# Redesigning a nanobody against an AsnC/Lrp protein

The target is the transcription regulator AsnC/Lrp ligand binding domain-containing protein.

Target sequence: MASEAVTKVAWVLIEVDPGMEREVYQQLLELENITETHIVFGPKDIVVKIEFLSEREMTETLIGKMRMVSGIKDTTTMIALEV

Starting nanobody, numbered sequentially along the chain: QVQLVESGGGLVQAGGSLRLSCAASGLTLSGTDMAWFRRAPGKEREFVAAIDWSDGITYYADSVKGRFTISRDHAKNTVSLQMNSLRPEDTAVYYCAAWEETGSRSGGIITGRWYWGQGTRVTVSA

The two are predicted to dock like this:
Amino acid sequence: MASEAVTKVAWVLIEVDPGMEREVYQQLLELENITETHIVFGPKDIVVKIEFLSEREMTETLIGKMRMVSGIKDTTTMIALEV
Amino acid sequence: QVQLVESGGGLVQAGGSLRLSCAASGLTLSGTDMAWFRRAPGKEREFVAAIDWSDGITYYADSVKGRFTISRDHAKNTVSLQMNSLRPEDTAVYYCAAWEETGSRSGGIITGRWYWGQGTRVTVSA
């Protein structure tokens, strides 16, 4: 019995260092598993959508890759409920 | 209060070595990363190396792989950066950083942010 794994979603709100919005945006475009990246108005600077198959893959994207992006001040990750 | 205090910077000739150290206080370090970033004159701060405090998994910028080693000491609440085969382009102010998270996966929201030390200067002469 073969089945495809169900893709899961998290949304990440990102605050960046002043003046770093475009540089962080460009770095995020290079990362696997990030399927949408937007510079936004409001209390945060960038929103990204992460698609992943496992909690390990989400962790690797958030910890191993996104944190290495220069210019990120903080993130808030909101894990999407499966409906 | 979160405090990160770097030490070990200095002047060294190309090909030489230095060991940087960072003492952390005021943080709950389980579930956090410790890292080193650097800022060269006229450039933006860039990632150098990180270590997950709990499991010891390490990450390196490509420019330093094979030359730099990050390590941690749970008893002393310190992270260190052993820098070997130094080059003039490694000249920078080096910053210790800690990524602290709040919230939980079961709660569906995880917030994280970098805390920064004051920096220690490394100068590599040709």

All structures and binding effects here come from computer prediction, not from measurement.

## 1. Positions 99 and 114

Problem: Each variant is built on the best design so far, the reference, which is initially the starting nanobody. In its CDR3 loop, W99 rests against target R67, D74 and T75, while W114 touches R67 and forms a backbone hydrogen bond with K73. Does changing W to Q at position 99 and W to Y at position 114 improve binding?

Solution: No, predicted binding is far worse, and no reliable complex emerges. Shrinking both tryptophans probably removes packing around target R67, though neither change can be blamed alone.

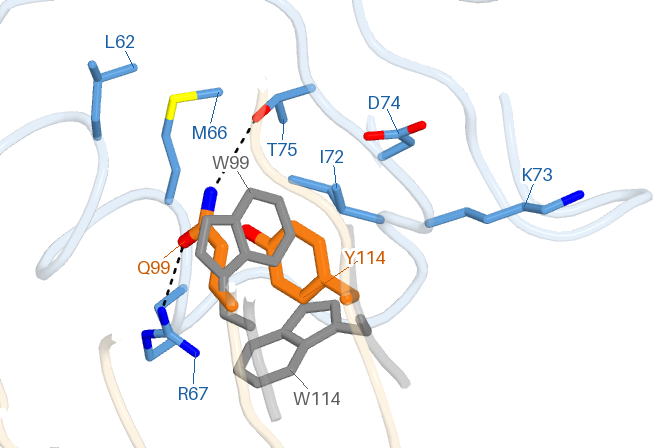
W to Q at position 99 and W to Y at position 114 near target R67, K73, D74 and T75, with old side chains gray, new ones orange and target residues blue. Only one of the repeated predictions is pictured each time, with dashes for its possible hydrogen bonds; the discussion ignores those that don't recur across predictions.

## 2. Positions 59 and 109

Problem: Binder Y59, in CDR2, lies against target G64, and I109, in CDR3, grazes target T76, T77 and M78. Would Y to F at position 59 plus I to L at position 109 hurt binding?

Solution: No, likely no real effect is expected, and the reference stays. F59 now meets target M68, while L109 keeps the same light contacts. Both changes roughly preserve size and shape, which may explain the tolerance.

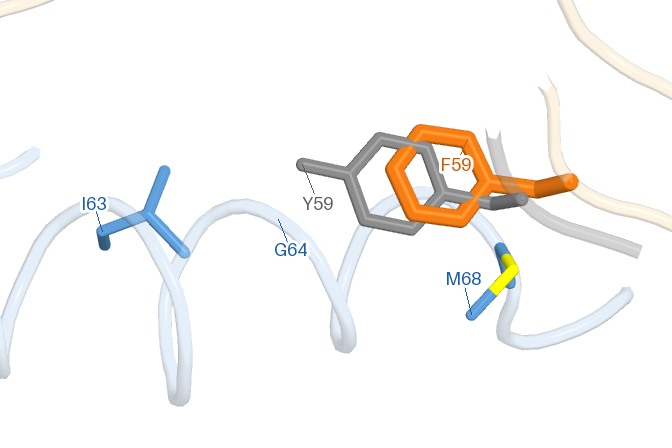
Y to F at position 59, beside target I63, G64 and M68.

## 3. Position 112

Problem: Binder G112, in CDR3, pairs its backbone with T75 in a target strand. Is complex formation favoured or disfavoured by G to Q at position 112?

Solution: Disfavoured, in the prediction. Q112 keeps the pairing and adds a hydrogen bond to T75, but binder E101 loses its salt bridge to target R67. Binder W99 and E44 also part from target D74 and M20, respectively. Making room for a side chain may shift the binder.

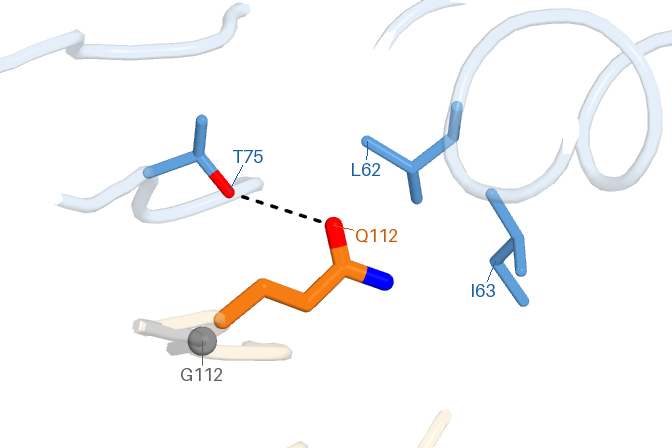
G to Q at position 112, with target L62, I63 and T75.

## 4. Positions 99 and 104

Problem: Binder W99 covers target R67, D74 and T75, while S104, also in CDR3, has no lasting contact. What consequence do W to F at position 99 and S to Y at position 104 have?

Solution: Predicted binding becomes much weaker, with no convincing bound arrangement. Phenylalanine may be too small to replace tryptophan, or the added tyrosine may disturb the loop.

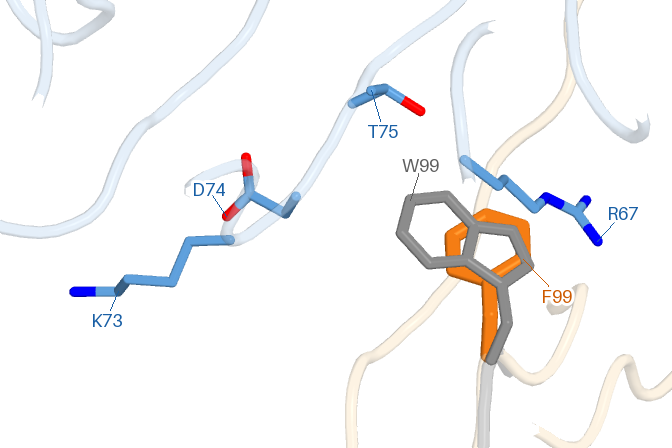
W to F at position 99, overlaid on the reference pose near target R67, K73, D74 and T75.

## 5. Positions 105 and 109

Problem: Binder R105, in CDR3, forms a salt bridge with target E55, hydrogen-bonds to T59 and leans on M58 and I79. Binder I109 skims target T76 to M78. Does R to K at position 105 with I to F at position 109 improve binding?

Solution: No, modelled binding is worse, and the binder's placement is uncertain. Lysine keeps the charge but lacks arginine's broad, flat tip. That could matter, as could the extra bulk at 109.

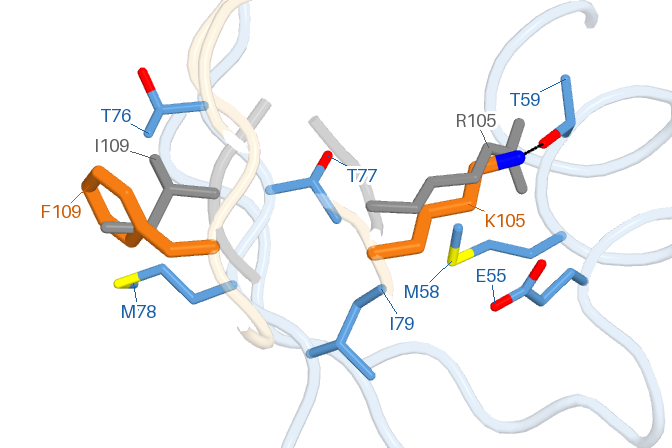
R to K at position 105 and I to F at position 109, near target E55, M58, T59 and T76 to I79.

## 6. Position 33

Problem: Binder D33, in CDR1, forms a salt bridge with R67 on a target helix. Would D to I at position 33 hurt how the binder sticks?

Solution: Yes, it is predicted to hurt badly, leaving no dependable complex. A branched, greasy side chain cannot hydrogen-bond to R67 and may crowd it.

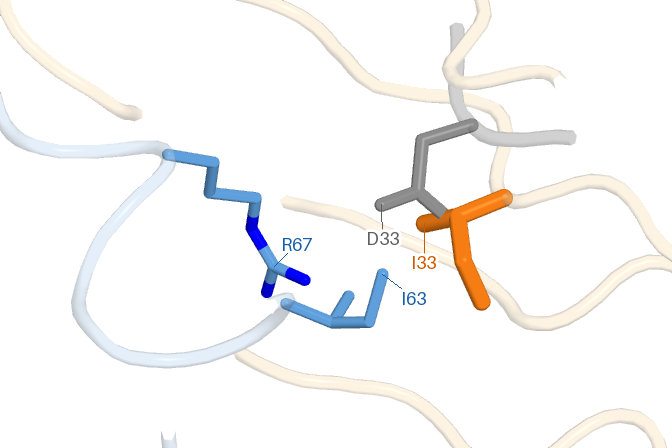
D to I at position 33, beside target I63 and R67.

## 7. Positions 109 and 113

Problem: In CDR3, I109 brushes target T76 to M78, and R113 sits against target D74. Is complex formation favoured by I to V at position 109 and R to L at position 113?

Solution: It is computed to be strongly disfavoured, without a trustworthy pose. Losing a positive charge beside acidic D74 is a plausible cause, but the two changes are not tested separately.

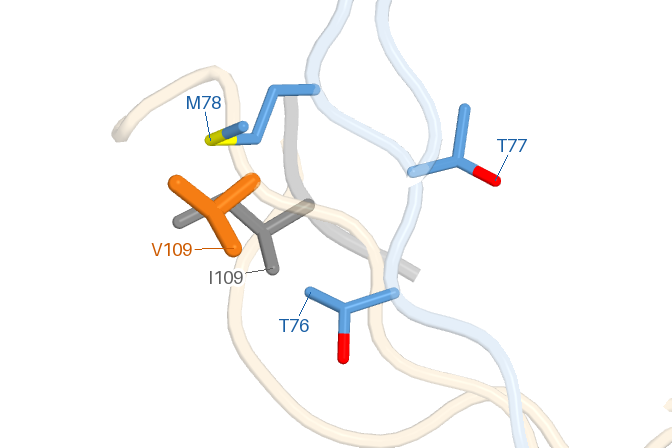
I to V at position 109, with target T76, T77 and M78.

## 8. Position 33

Problem: Binder D33 pairs its negative charge with target R67. What does D to S at position 33 do to binding?

Solution: Predicted binding is about unchanged, so the reference keeps D33. S33 hydrogen-bonds to R67, which gains a salt bridge with binder D52 and loses one with binder E101. A small polar side chain seems sufficient here, even without charge.

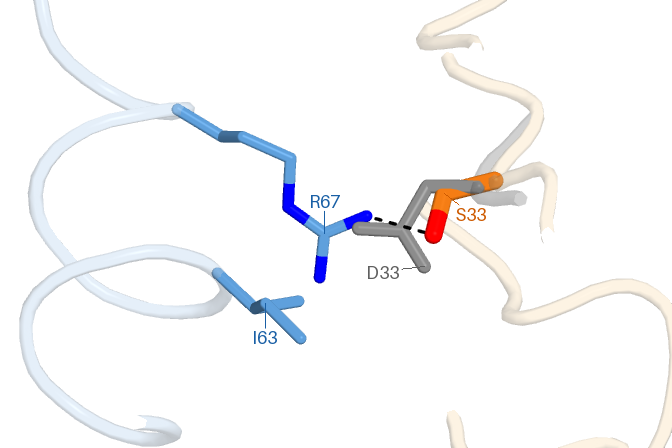
D to S at position 33, beside target I63 and R67.

## 9. Position 110

Problem: Binder I110, in CDR3, hydrogen-bonds to target T77, backbone to backbone. Does I to N at position 110 improve binding?

Solution: No, computed binding is far worse, with no settled placement. The backbone contact alone does not explain this, although isoleucine's preference for extended strands may help hold the loop in shape.

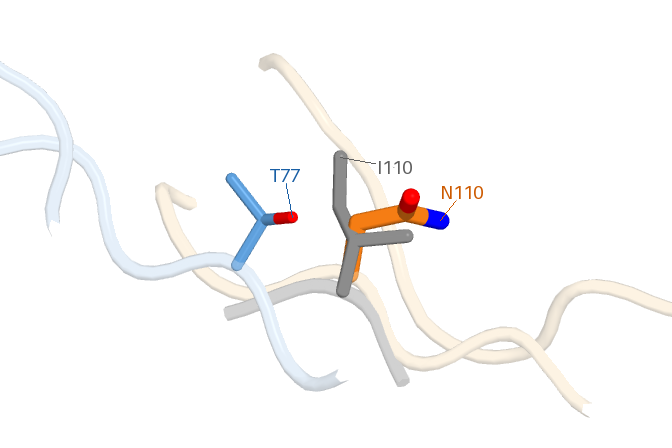
I to N at position 110, next to target T77.

## 10. Position 112

Problem: Binder G112 meets target T75 through its backbone. Would G to Y at position 112 hurt binding?

Solution: Yes, the predicted damage is large, and the binder cannot be placed reliably. As with glutamine, the likely trouble is fitting a side chain where the chains run close together.

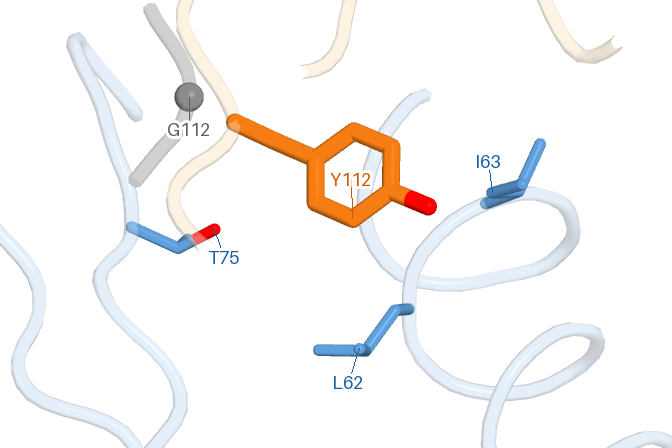
G to Y at position 112, with target L62, I63 and T75.

## 11. Position 110

Problem: Binder I110 pairs with the backbone of target T77. Is complex formation favoured or disfavoured by I to R at position 110?

Solution: Heavily disfavoured, according to the prediction, which finds no clear pose. Since asparagine fares similarly, this position may need a hydrophobic side chain to support the loop.

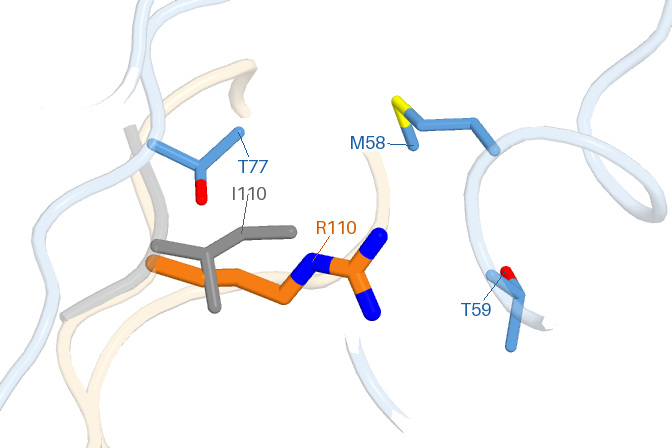
I to R at position 110, near target M58, T59 and T77.

## 12. Position 114

Problem: Binder W114 presses on target R67 and shares a backbone hydrogen bond with K73. What consequence does W to R at position 114 have?

Solution: Predicted binding becomes stronger, and this variant becomes the reference. R114 keeps the K73 bond, touches target S70 and hydrogen-bonds to the backbones of R67, V69 and S70. Arginine's several donors probably suit the carbonyls exposed where the target helix gives way to a loop.

Elsewhere, binder F37 gains contact with target M68 and S70, and binder W99 with I72. Framework E44 leaves target M20, and framework R45 loses its salt bridge to target D17.

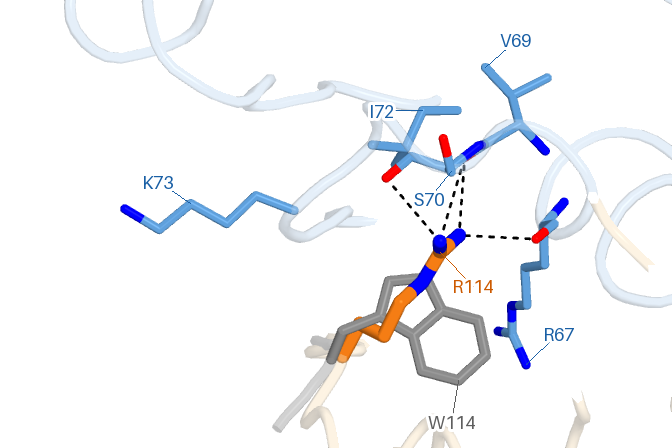
W to R at position 114, among target R67, V69, S70, I72 and K73.

## 13. Positions 33 and 105

Problem: In the new reference, binder D33 and R105 form salt bridges with target R67 and E55, respectively. Does D to S at position 33 with R to F at position 105 improve binding?

Solution: Yes, modelled binding improves, and both changes join R114 in the reference. S33 hydrogen-bonds to R67, while F105 nestles against target F52, E55, M58 and I79, a largely hydrophobic patch suited to an aromatic ring. Serine alone is neutral in variant 8, which points toward F105, though that comparison uses a different reference.

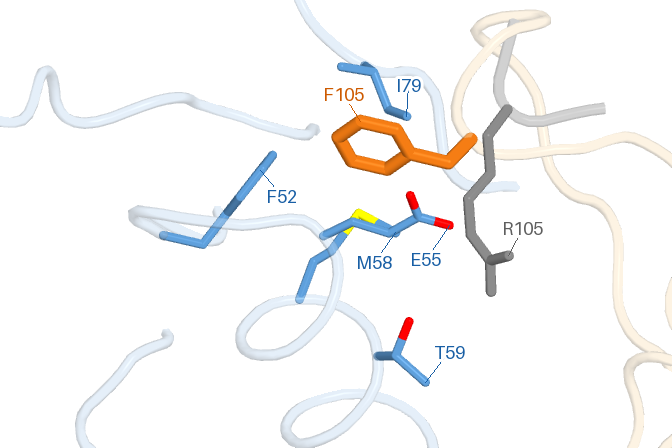
R to F at position 105, with target F52, E55, M58, T59 and I79.

## 14. Positions 101 and 112

Problem: Binder E101, in CDR3, lies along target R67 in a salt bridge, and G112 pairs with target T75. Would E to D at position 101 and G to K at position 112 hurt binding?

Solution: Yes, they are predicted to hurt greatly. The shorter D101 has no stable contact. K112 keeps the backbone bond and touches target I63. Binder W99 slides from target T75 to K73, and binder T111 gains a hydrogen bond to T76. Bulk at 112 may again displace the loop, though either change could contribute.

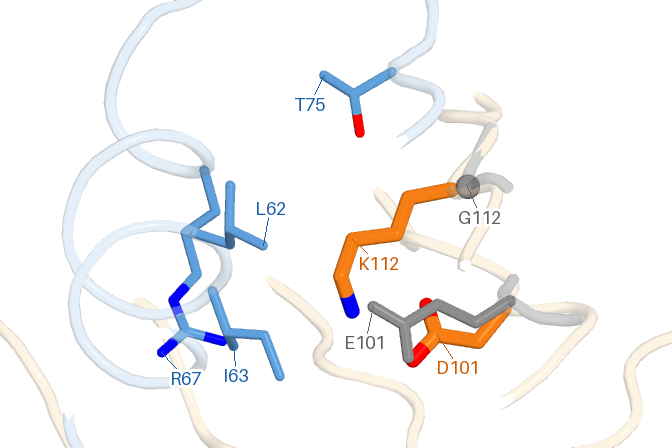
E to D at position 101 and G to K at position 112, near target L62, I63, R67 and T75.

## 15. Positions 99 and 105

Problem: Binder W99 contacts target R67, I72, D74 and T75, while F105 covers target F52, E55, M58 and I79. Is complex formation favoured by W to H at position 99 and F to T at position 105?

Solution: It is sharply disfavoured in the model. H99 only just reaches T75, and T105 retains only E55. Binder R113 gains a salt bridge to target D74, but R114 loses a hydrogen bond to the backbone of target I72. The smaller side chains probably leave both patches poorly covered.

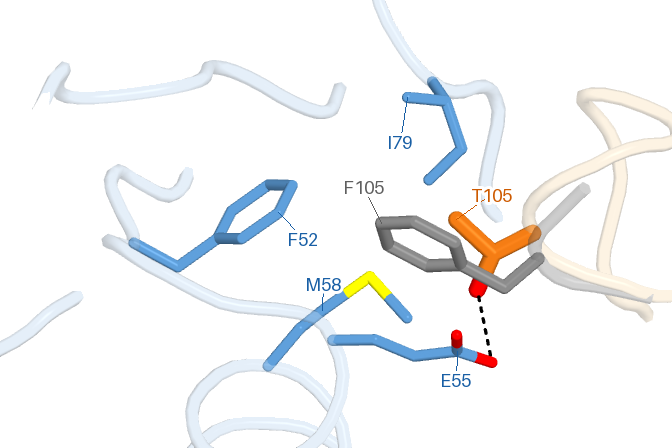
F to T at position 105, with target F52, E55, M58 and I79.

## 16. Positions 109 and 114

Problem: Binder I109 grazes target T76 and T77. Binder R114 hydrogen-bonds to the target backbone at R67, V69, I72 and K73, and touches S70. What follows from I to N at position 109 and R to E at position 114?

Solution: Expected binding becomes far weaker, with no credible complex. Glutamate's charged side chain cannot donate hydrogen bonds to carbonyls, a likely problem, though asparagine may also unsettle the loop.

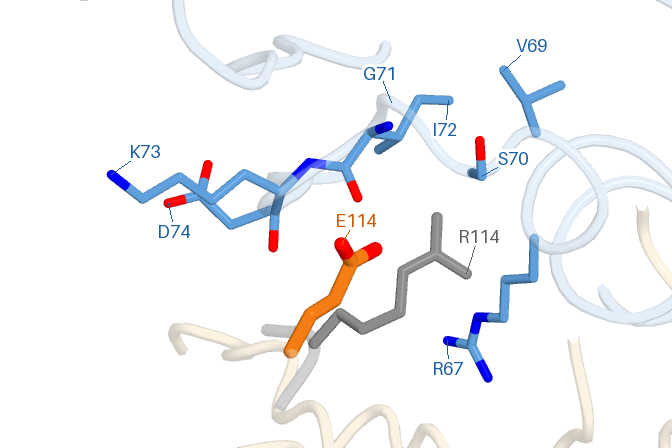
R to E at position 114, overlaid on the reference pose near target R67 and V69 to D74.

## 17. Position 101

Problem: Binder E101 rests on target R67 and pairs with its charge. Does E to V at position 101 improve binding?

Solution: No, it is predicted to be roughly neutral, and E101 stays. V101 merely brushes target I63, and binder Y59 loses contact with target G64. The salt bridge appears dispensable, which casts more suspicion on K112 in variant 14.

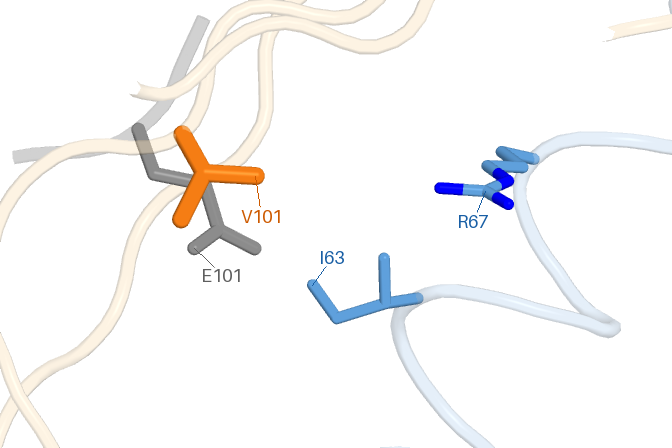
E to V at position 101, beside target I63 and R67.

## 18. Position 33

Problem: Binder S33 hydrogen-bonds to target R67. Would S to V at position 33 hurt binding?

Solution: Yes, a severe loss is predicted, and no reliable pose remains. Like isoleucine, valine is branched and nonpolar, so it probably denies R67 the partner that aspartate or serine provides.

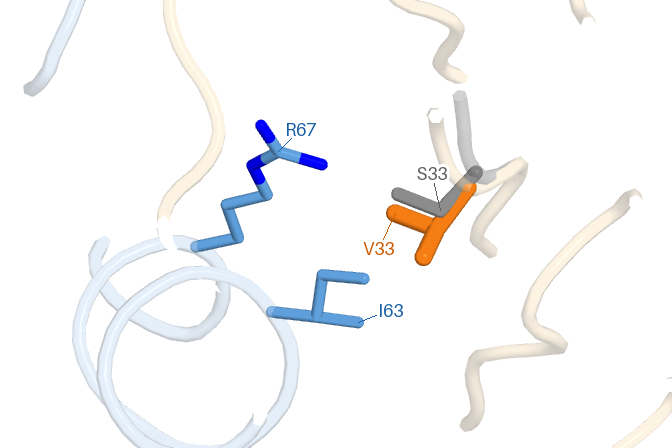
S to V at position 33, overlaid on the reference pose near target I63 and R67.

## The resulting design

The best design is variant 13, carrying D to S at position 33, R to F at position 105 and W to R at position 114. Its predicted binding is far better than the starting nanobody's, and its interface is modelled with confidence.

Final sequence: QVQLVESGGGLVQAGGSLRLSCAASGLTLSGTSMAWFRRAPGKEREFVAAIDWSDGITYYADSVKGRFTISRDHAKNTVSLQMNSLRPEDTAVYYCAAWEETGSFSGGIITGRRYWGQGTRVTVSA

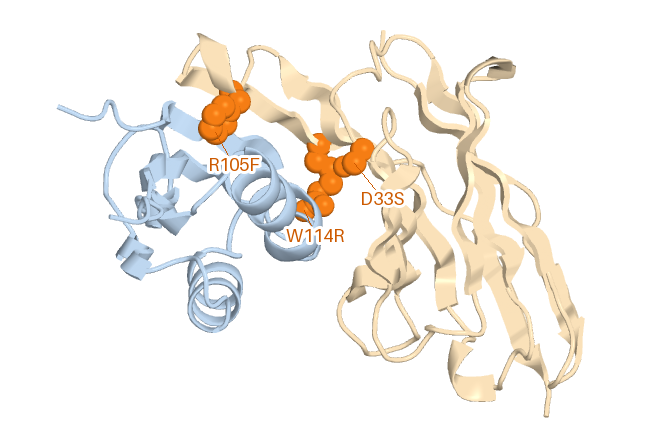
The whole final complex, with the target pale blue, the binder pale orange and side chains that differ from the start as orange spheres.

## What this target wants

The predictions favour a CDR3 that runs alongside the target strand, with binder G108, I110, G112 and R114 pairing with the backbones of target I79, T77, T75 and K73. They support keeping glycine at 112 and isoleucine at 110.

Around that pairing, they favour arginine at 114 to bond with the target backbone at the helix end, and an aromatic ring at 105 against target F52, M58 and I79. Target R67 is best met by a small polar residue at 33, with tryptophan at 99 alongside. Binder F37, F47 and Y59 add aromatic packing around target M68.

The changes to avoid are branched hydrophobic residues at 33, polar or charged residues at 110, and bulk at 112. Smaller residues at 99, leucine at 113 and glutamate at 114 also look risky, although each appears only with a second change. Salt bridges at 33, 101 and 105 can each be given up without a predicted penalty, provided the replacement suits its surroundings.